# Side-chain replacements in a minibinder for a nuclear transport factor 2 family protein

How can a small helical protein cover a surface that is greasy in some places and charged in others? The site on this target, a nuclear transport factor 2 family protein from Bacillaceae, mixes methionine, isoleucine and aromatic side chains with glutamates and arginines. A binder has to bury the nonpolar groups while leaving the charged ones a partner or access to water.

The target sequence, possibly one domain of the protein, is: MKWKTTLGILFTSVFLLAACGNNDKADKSTPKTTEKQTETATSNNTVKTDKPSLKEVKNIPADEKKALLAVTNQYIKAFNEKNLDAYMATISKNPSSFKYEEEKAYTKKVFETMNIIMKPLKIAVIGYKTGNANVYLELKTIVTEKGEHAVRTTRQINTYQKEDGNWKLTSIMAMETK

The 77-residue minibinder starts as: MKEEEENEQLKEVKKEFLKDFPSQLKELEKKIKKLPPGDDIEARVDRALYAFLLRQFKQSEEALLKILEEEENEEEE

Predicted complex (target, then binder):
Amino acid sequence: MKWKTTLGILFTSVFLLAACGNNDKADKSTPKTTEKQTETATSNNTVKTDKPSLKEVKNIPADEKKALLAVTNQYIKAFNEKNLDAYMATISKNPSSFKYEEEKAYTKKVFETMNIIMKPLKIAVIGYKTGNANVYLELKTIVTEKGEHAVRTTRQINTYQKEDGNWKLTSIMAMETK
Amino acid sequence: MKEEEENEQLKEVKKEFLKDFPSQLKELEKKIKKLPPGDDIEARVDRALYAFLLRQFKQSEEALLKILEEEENEEEE
């Protein structure tokens, strides 16, 4: 089935929803962490899922693996801290699957209008060659407002290109888990 | 030899993403259409999360289009 005809959808309504969000401007404080994190720990049935085991690449130099994990963790950390400059520093100035200035503008709006975090559940380097690497992530994305939460889990491949000795994100492929 | 094996894993994972993506996008669009209207906080957090996810799916669509476009250009030569 061809999916090309589904491309030009609902983009405008996404902006309207984010723009209409209420910003109390006091979201930066780290209040108590006594919220109900234990509710998700009751069942351990996820130990044996039908997920295939993804093998981390074996032929990656140790310093390259460390650098790829570091930039991936900085991508997540900067997003969670709402640090736009640090977030954009992990991203290529010439990304292959999105536009740098559009990503910057959208992320700025997300930081201004949402209380949103990403929790990494899995990070694995699944592809590596000189100057190009692919990192697989499973992320739990959480939006919070005044005691209410919405949560979804995604799986994603971050593709990095090495630019002037630094790994920079150039492409994202993301889907919801399950 | 080893590099070719690992390239095959990456190709298989990308192929799974390509295969699953149309149905995943369709399911996300259906969830968005079913979101309740209104200003109550529960509805707002759901709409915000799904708006963020839709944006990520749009980036994935662009990545898939680039892969398909590169394959077409190679065949035309």

All structures and binding outcomes here come from computer prediction, and none is measured. Each mutant carries one replacement in the binder and is compared with the working design, the best version up to that point.

## Q24F

What happens when an aromatic ring replaces Gln24 in helix 2? Q24F is predicted to bind worse. The glutamine lies against target Met175 and hydrogen-bonds to the backbone of Glu176. Phenylalanine reaches both residues but cannot form that bond, which probably explains the setback.

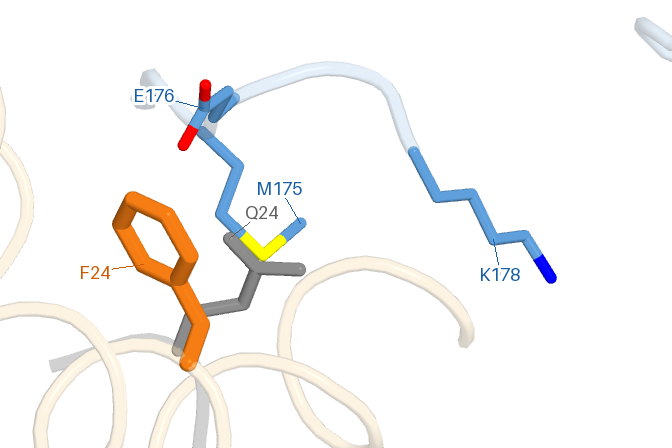
Q24F beside Met175, Glu176 and Lys178, with the old side chain in gray, the new one in orange and target residues in blue. Dashes in these pictures mark polar contacts in a single prediction; the discussion ignores those that don't recur across predictions.

## E6V

Does helix 1 need its glutamate at position 6? E6V leaves predicted affinity about the same. Glu6 touches target Val57 and hydrogen-bonds to Asn59 and the Lys58 backbone, whereas valine only rests against Asn59. Those bonds apparently add little, and the glutamate stays.

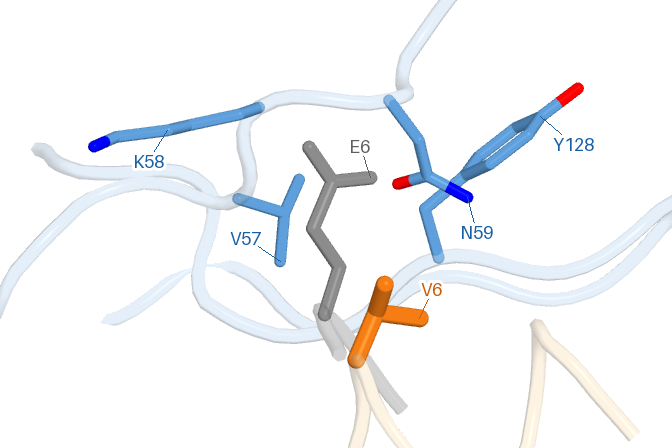
E6V with target Val57, Lys58, Asn59 and Tyr128.

## E16S

Can Glu16 in helix 2 shrink to serine? E16S comes out level in the prediction and is set aside. The glutamate only grazes target Met175 and the serine only grazes Arg155, so there seems little to lose or gain.

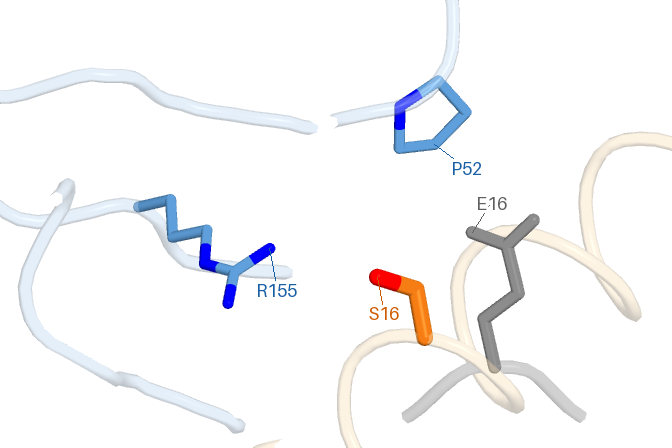
E16S with target Pro52 and Arg155.

## E3I

What about a nonpolar residue near the start of helix 1? With E3I the modelled interface improves, and this mutant becomes the working design. Glu3 brushes target Asn59, while isoleucine brushes Tyr128 and Lys129. Such faint contacts explain little, but the binder also repositions and its Glu16 gains a salt bridge to target Arg155. The benefit may be indirect.

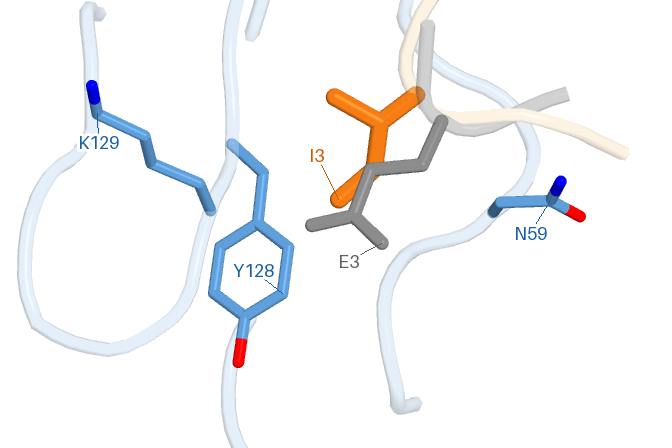
E3I with target Asn59, Tyr128 and Lys129.

## F57M

Must position 57 in helix 3 be aromatic? F57M is predicted to bind about equally well, so Phe57 remains. Both side chains sit against target Met175, suggesting that a flexible nonpolar chain can do the ring's job.

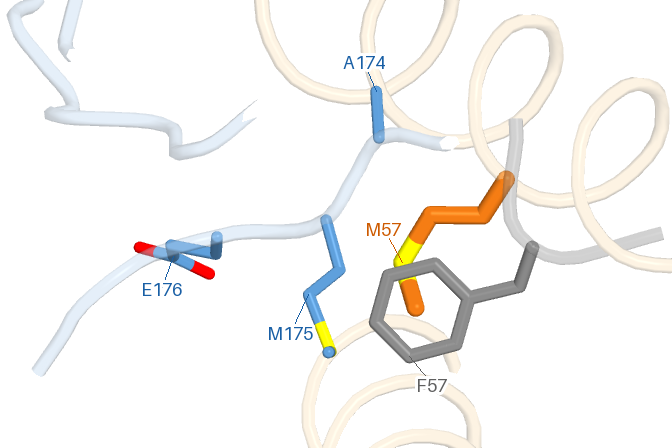
F57M with target Ala174, Met175 and Glu176.

## V45A

Is alanine enough at position 45 in helix 3? V45A is expected to be a weaker binder. Valine fits among target Val143, Thr144, Glu145, Glu148, His149 and Ala150. Alanine loses Thr144 and Ala150, the binder moves, and its Ile41 parts from target Glu145, Lys146 and Glu148. A lone methyl group seems too small to keep this end seated.

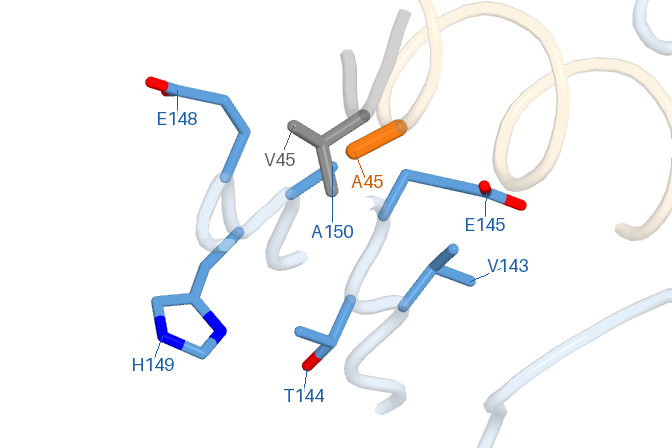
V45A with target Val143, Thr144, Glu145, Glu148, His149 and Ala150.

## P36K

Can lysine replace the proline in the loop between helices 2 and 3? Predicted affinity decreases with P36K. Pro36 rests on target Asn23, while lysine finds no lasting partner and the binder's placement changes. Proline restricts the backbone, so a looser loop may add to the cost.

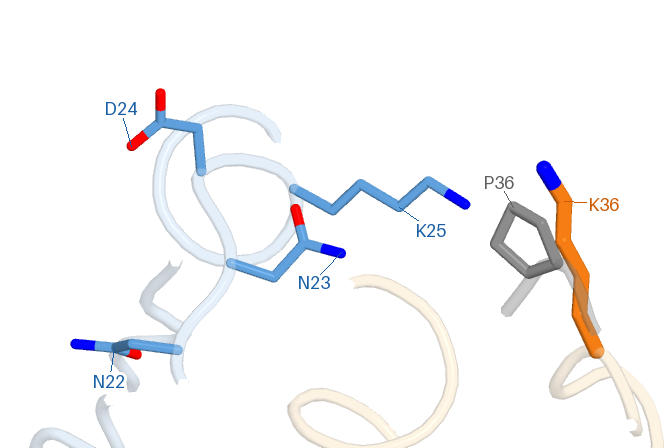
P36K with target Asn22, Asn23, Asp24 and Lys25.

## A63P

How does a proline fare within helix 3? A63P comes out ahead in the prediction and joins E3I in the working design. Alanine touches target Met173, and proline reaches Ser97 as well. The binder resettles, bringing its Phe57 against target Ala174, although its Glu62 and Lys66 lose loop contacts. Proline usually disrupts helices, but here its ring, or a bend it causes, may improve the fit.

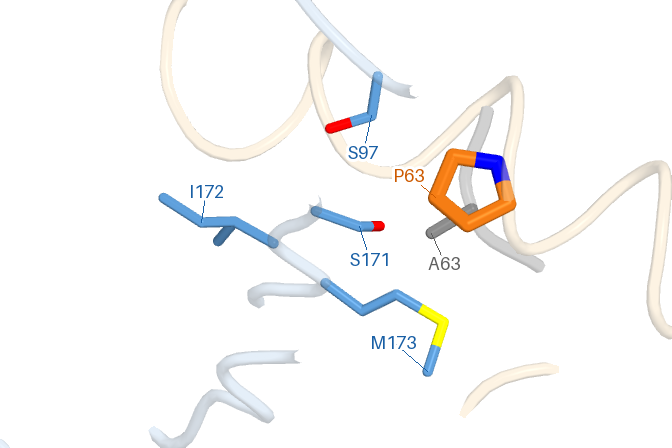
A63P with target Ser97, Ser171, Ile172 and Met173.

## I41N

Does position 41 in helix 3 have to be nonpolar? I41N makes no real difference to the modelled interface and is not kept. Asparagine meets the same target residues as isoleucine: Glu145, Lys146 and Glu148. These charged neighbours plausibly accept either kind of side chain.

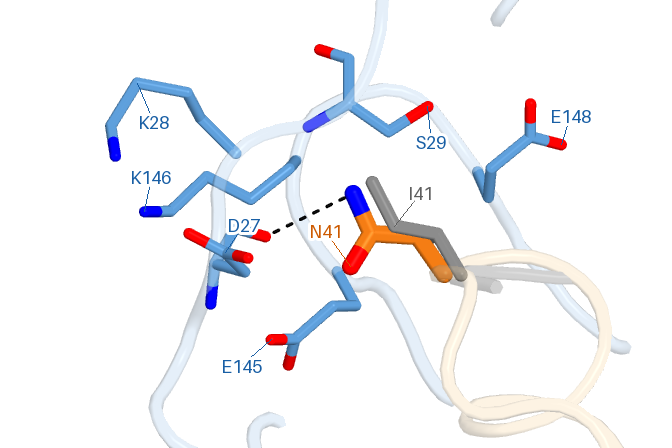
I41N with target Lys28, Glu145, Lys146 and Glu148.

## F17Y

What does one extra hydroxyl do to Phe17 in helix 2? With F17Y the modelled interface deteriorates sharply. Phenylalanine nestles among target Arg155, Gln156, Ile157, Met173, Ala174 and Met175, but tyrosine keeps only the methionines. The binder is displaced, and its Leu10 and Val13 leave target Ile126. The pocket probably has neither room nor a partner for the hydroxyl.

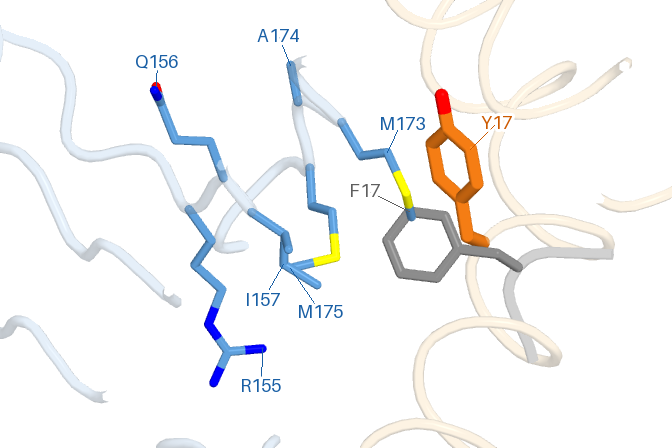
F17Y with target Arg155, Gln156, Ile157, Met173, Ala174 and Met175.

## Q9P

How does proline do at position 9, early in helix 2? Q9P ties with the working design in the prediction and is left behind. Glutamine contacts target Lys55, and proline adds Glu56 and Ile126. As the binder adjusts, its Leu10 forms a backbone hydrogen bond with target Ile126. More contacts do not necessarily bring a predicted gain.

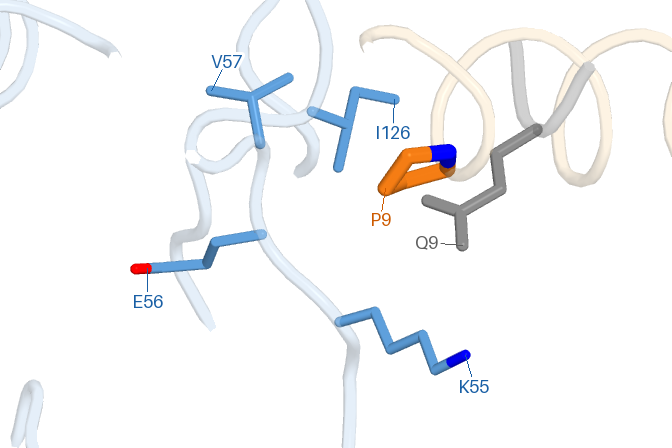
Q9P with target Lys55, Glu56, Val57 and Ile126.

## E72D

Does shortening Glu72, late in helix 3, matter? Predicted affinity holds steady with E72D, so the glutamate stays. Glu72 has no consistent partner, while aspartate forms a salt bridge with target Lys2. That pair may be too exposed to count, or be offset as the binder moves and its Glu6 releases target Asn59.

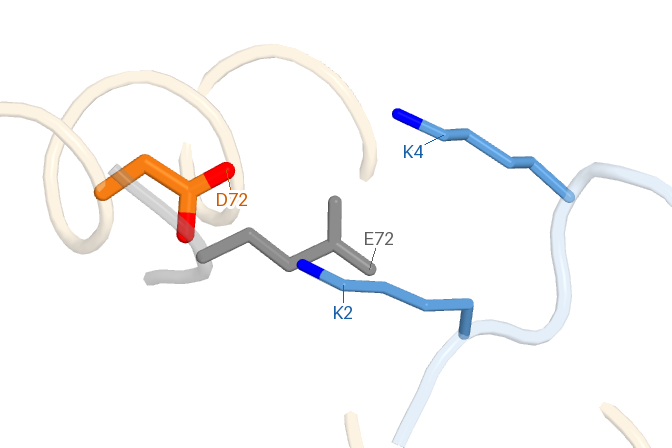
E72D with target Lys2 and Lys4.

## R47L

Can leucine stand in for Arg47 in helix 3? R47L is predicted to bind much worse. Arginine only skims target Ala19, and leucine makes no persistent contact. The binder shifts and its Val45 loses target Thr144, but the contacts do not explain so large a drop.

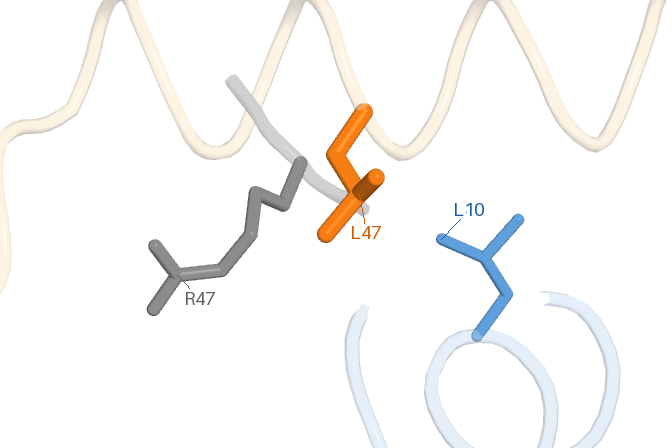
R47L with target Leu10, the old binder superimposed on the new pose.

## D20E

What if Asp20 in helix 2 grows by one carbon? D20E is expected to bind about as well and is not adopted. Aspartate pairs with target Arg155 and Lys178 and touches Met175. Glutamate gives up Lys178 but keeps the other two, which appears sufficient.

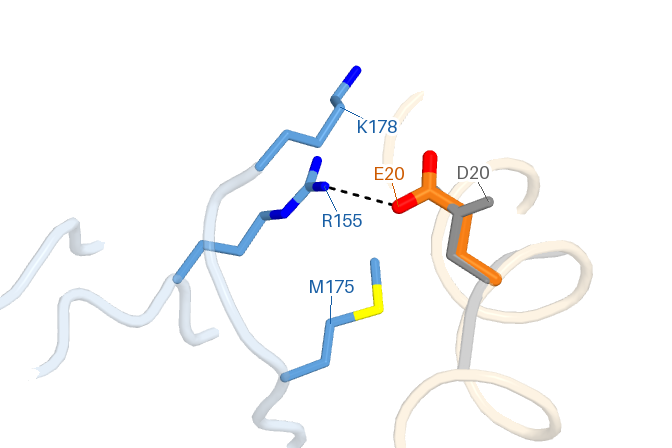
D20E with target Arg155, Met175 and Lys178, the old binder superimposed on the new pose.

## V45N

How does position 45 respond to a polar side chain? With V45N the modelled interface is about as good, and valine is retained. Of valine's target neighbours, asparagine keeps only Val143, but it adds a hydrogen bond to the Glu148 backbone. That bond, together with a size close to valine's, may supply what alanine cannot.

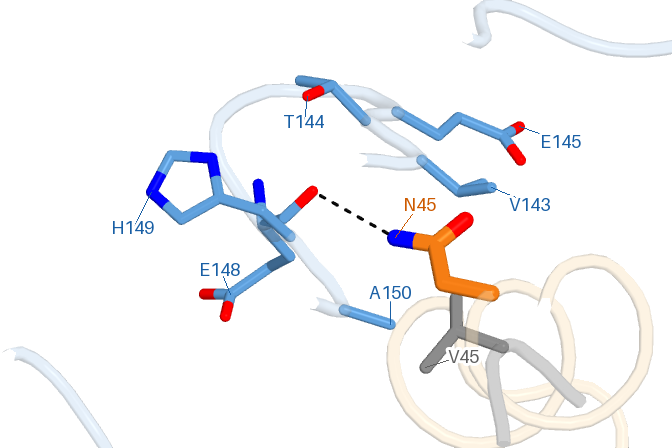
V45N with target Val143, Thr144, Glu145, Glu148, His149 and Ala150.

## Q56R

What does arginine do in place of Gln56, midway along helix 3? Predicted affinity increases, and Q56R enters the working design. Glutamine is only loosely in touch with target Tyr75, Gln156 and Ala174. Arginine forms a salt bridge with Glu103, hydrogen-bonds to Tyr87 and leans on Ile172. Its long chain and charged tip seem well matched to this mixed patch.

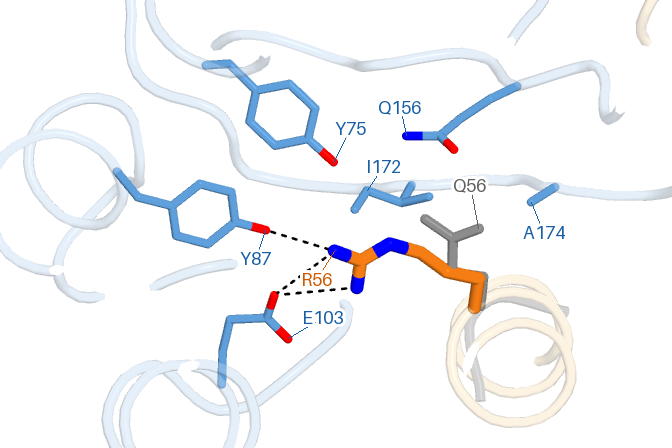
Q56R with target Tyr75, Tyr87, Glu103, Gln156, Ile172 and Ala174.

## D46A

Is the charge on Asp46 in helix 3 needed? D46A leaves the prediction essentially unchanged and is not carried forward. Both side chains make only glancing contact with target Ala150, so this position probably contributes little.

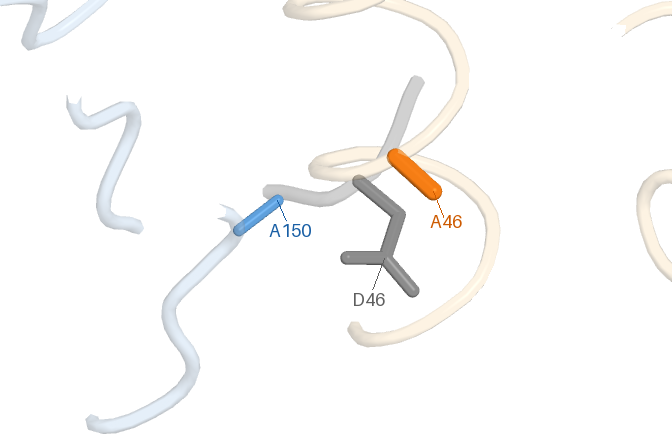
D46A with target Ala150.

## The final design

The best design overall combines E3I, A63P and Q56R. It is predicted to bind far better than the starting design, and its interface is modelled with confidence.

Its sequence is: MKIEEENEQLKEVKKEFLKDFPSQLKELEKKIKKLPPGDDIEARVDRALYAFLLRRFKQSEEPLLKILEEEENEEEE

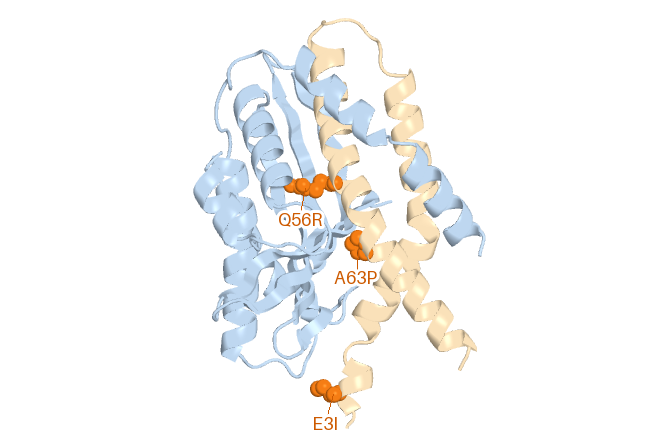
The final complex, with the target in pale blue, the binder in pale orange and side chains that differ from the start as orange spheres.

## What this target wants from a binder

The predictions favor nonpolar cover over the target's strands. Binder Phe17 belongs in the pocket around target Ile157, Met173 and Met175, with phenylalanine or methionine nearby at position 57. Position 45 does best with a medium-sized residue, either valine for packing or asparagine for a backbone hydrogen bond. Binder Leu10, Val13, Leu49 and Phe52 extend the nonpolar surface in the model, though none is tested by replacement.

Among polar groups, the predictions favor binder Arg56 reaching target Glu103 and Tyr87, and binder Gln24 bonding to the target's Glu176 backbone. Either acid serves at position 20, facing target Arg155. Ile3 and Pro63 are also preferred, possibly for how they seat the binder, while positions 6, 9, 16, 41, 46 and 72 tolerate the replacements tried.

The predictions argue most strongly against tyrosine at 17 and leucine at 47, and also against phenylalanine at 24, alanine at 45 and lysine at 36. Keep Arg47 and Pro36, even though they make little direct contact with the target.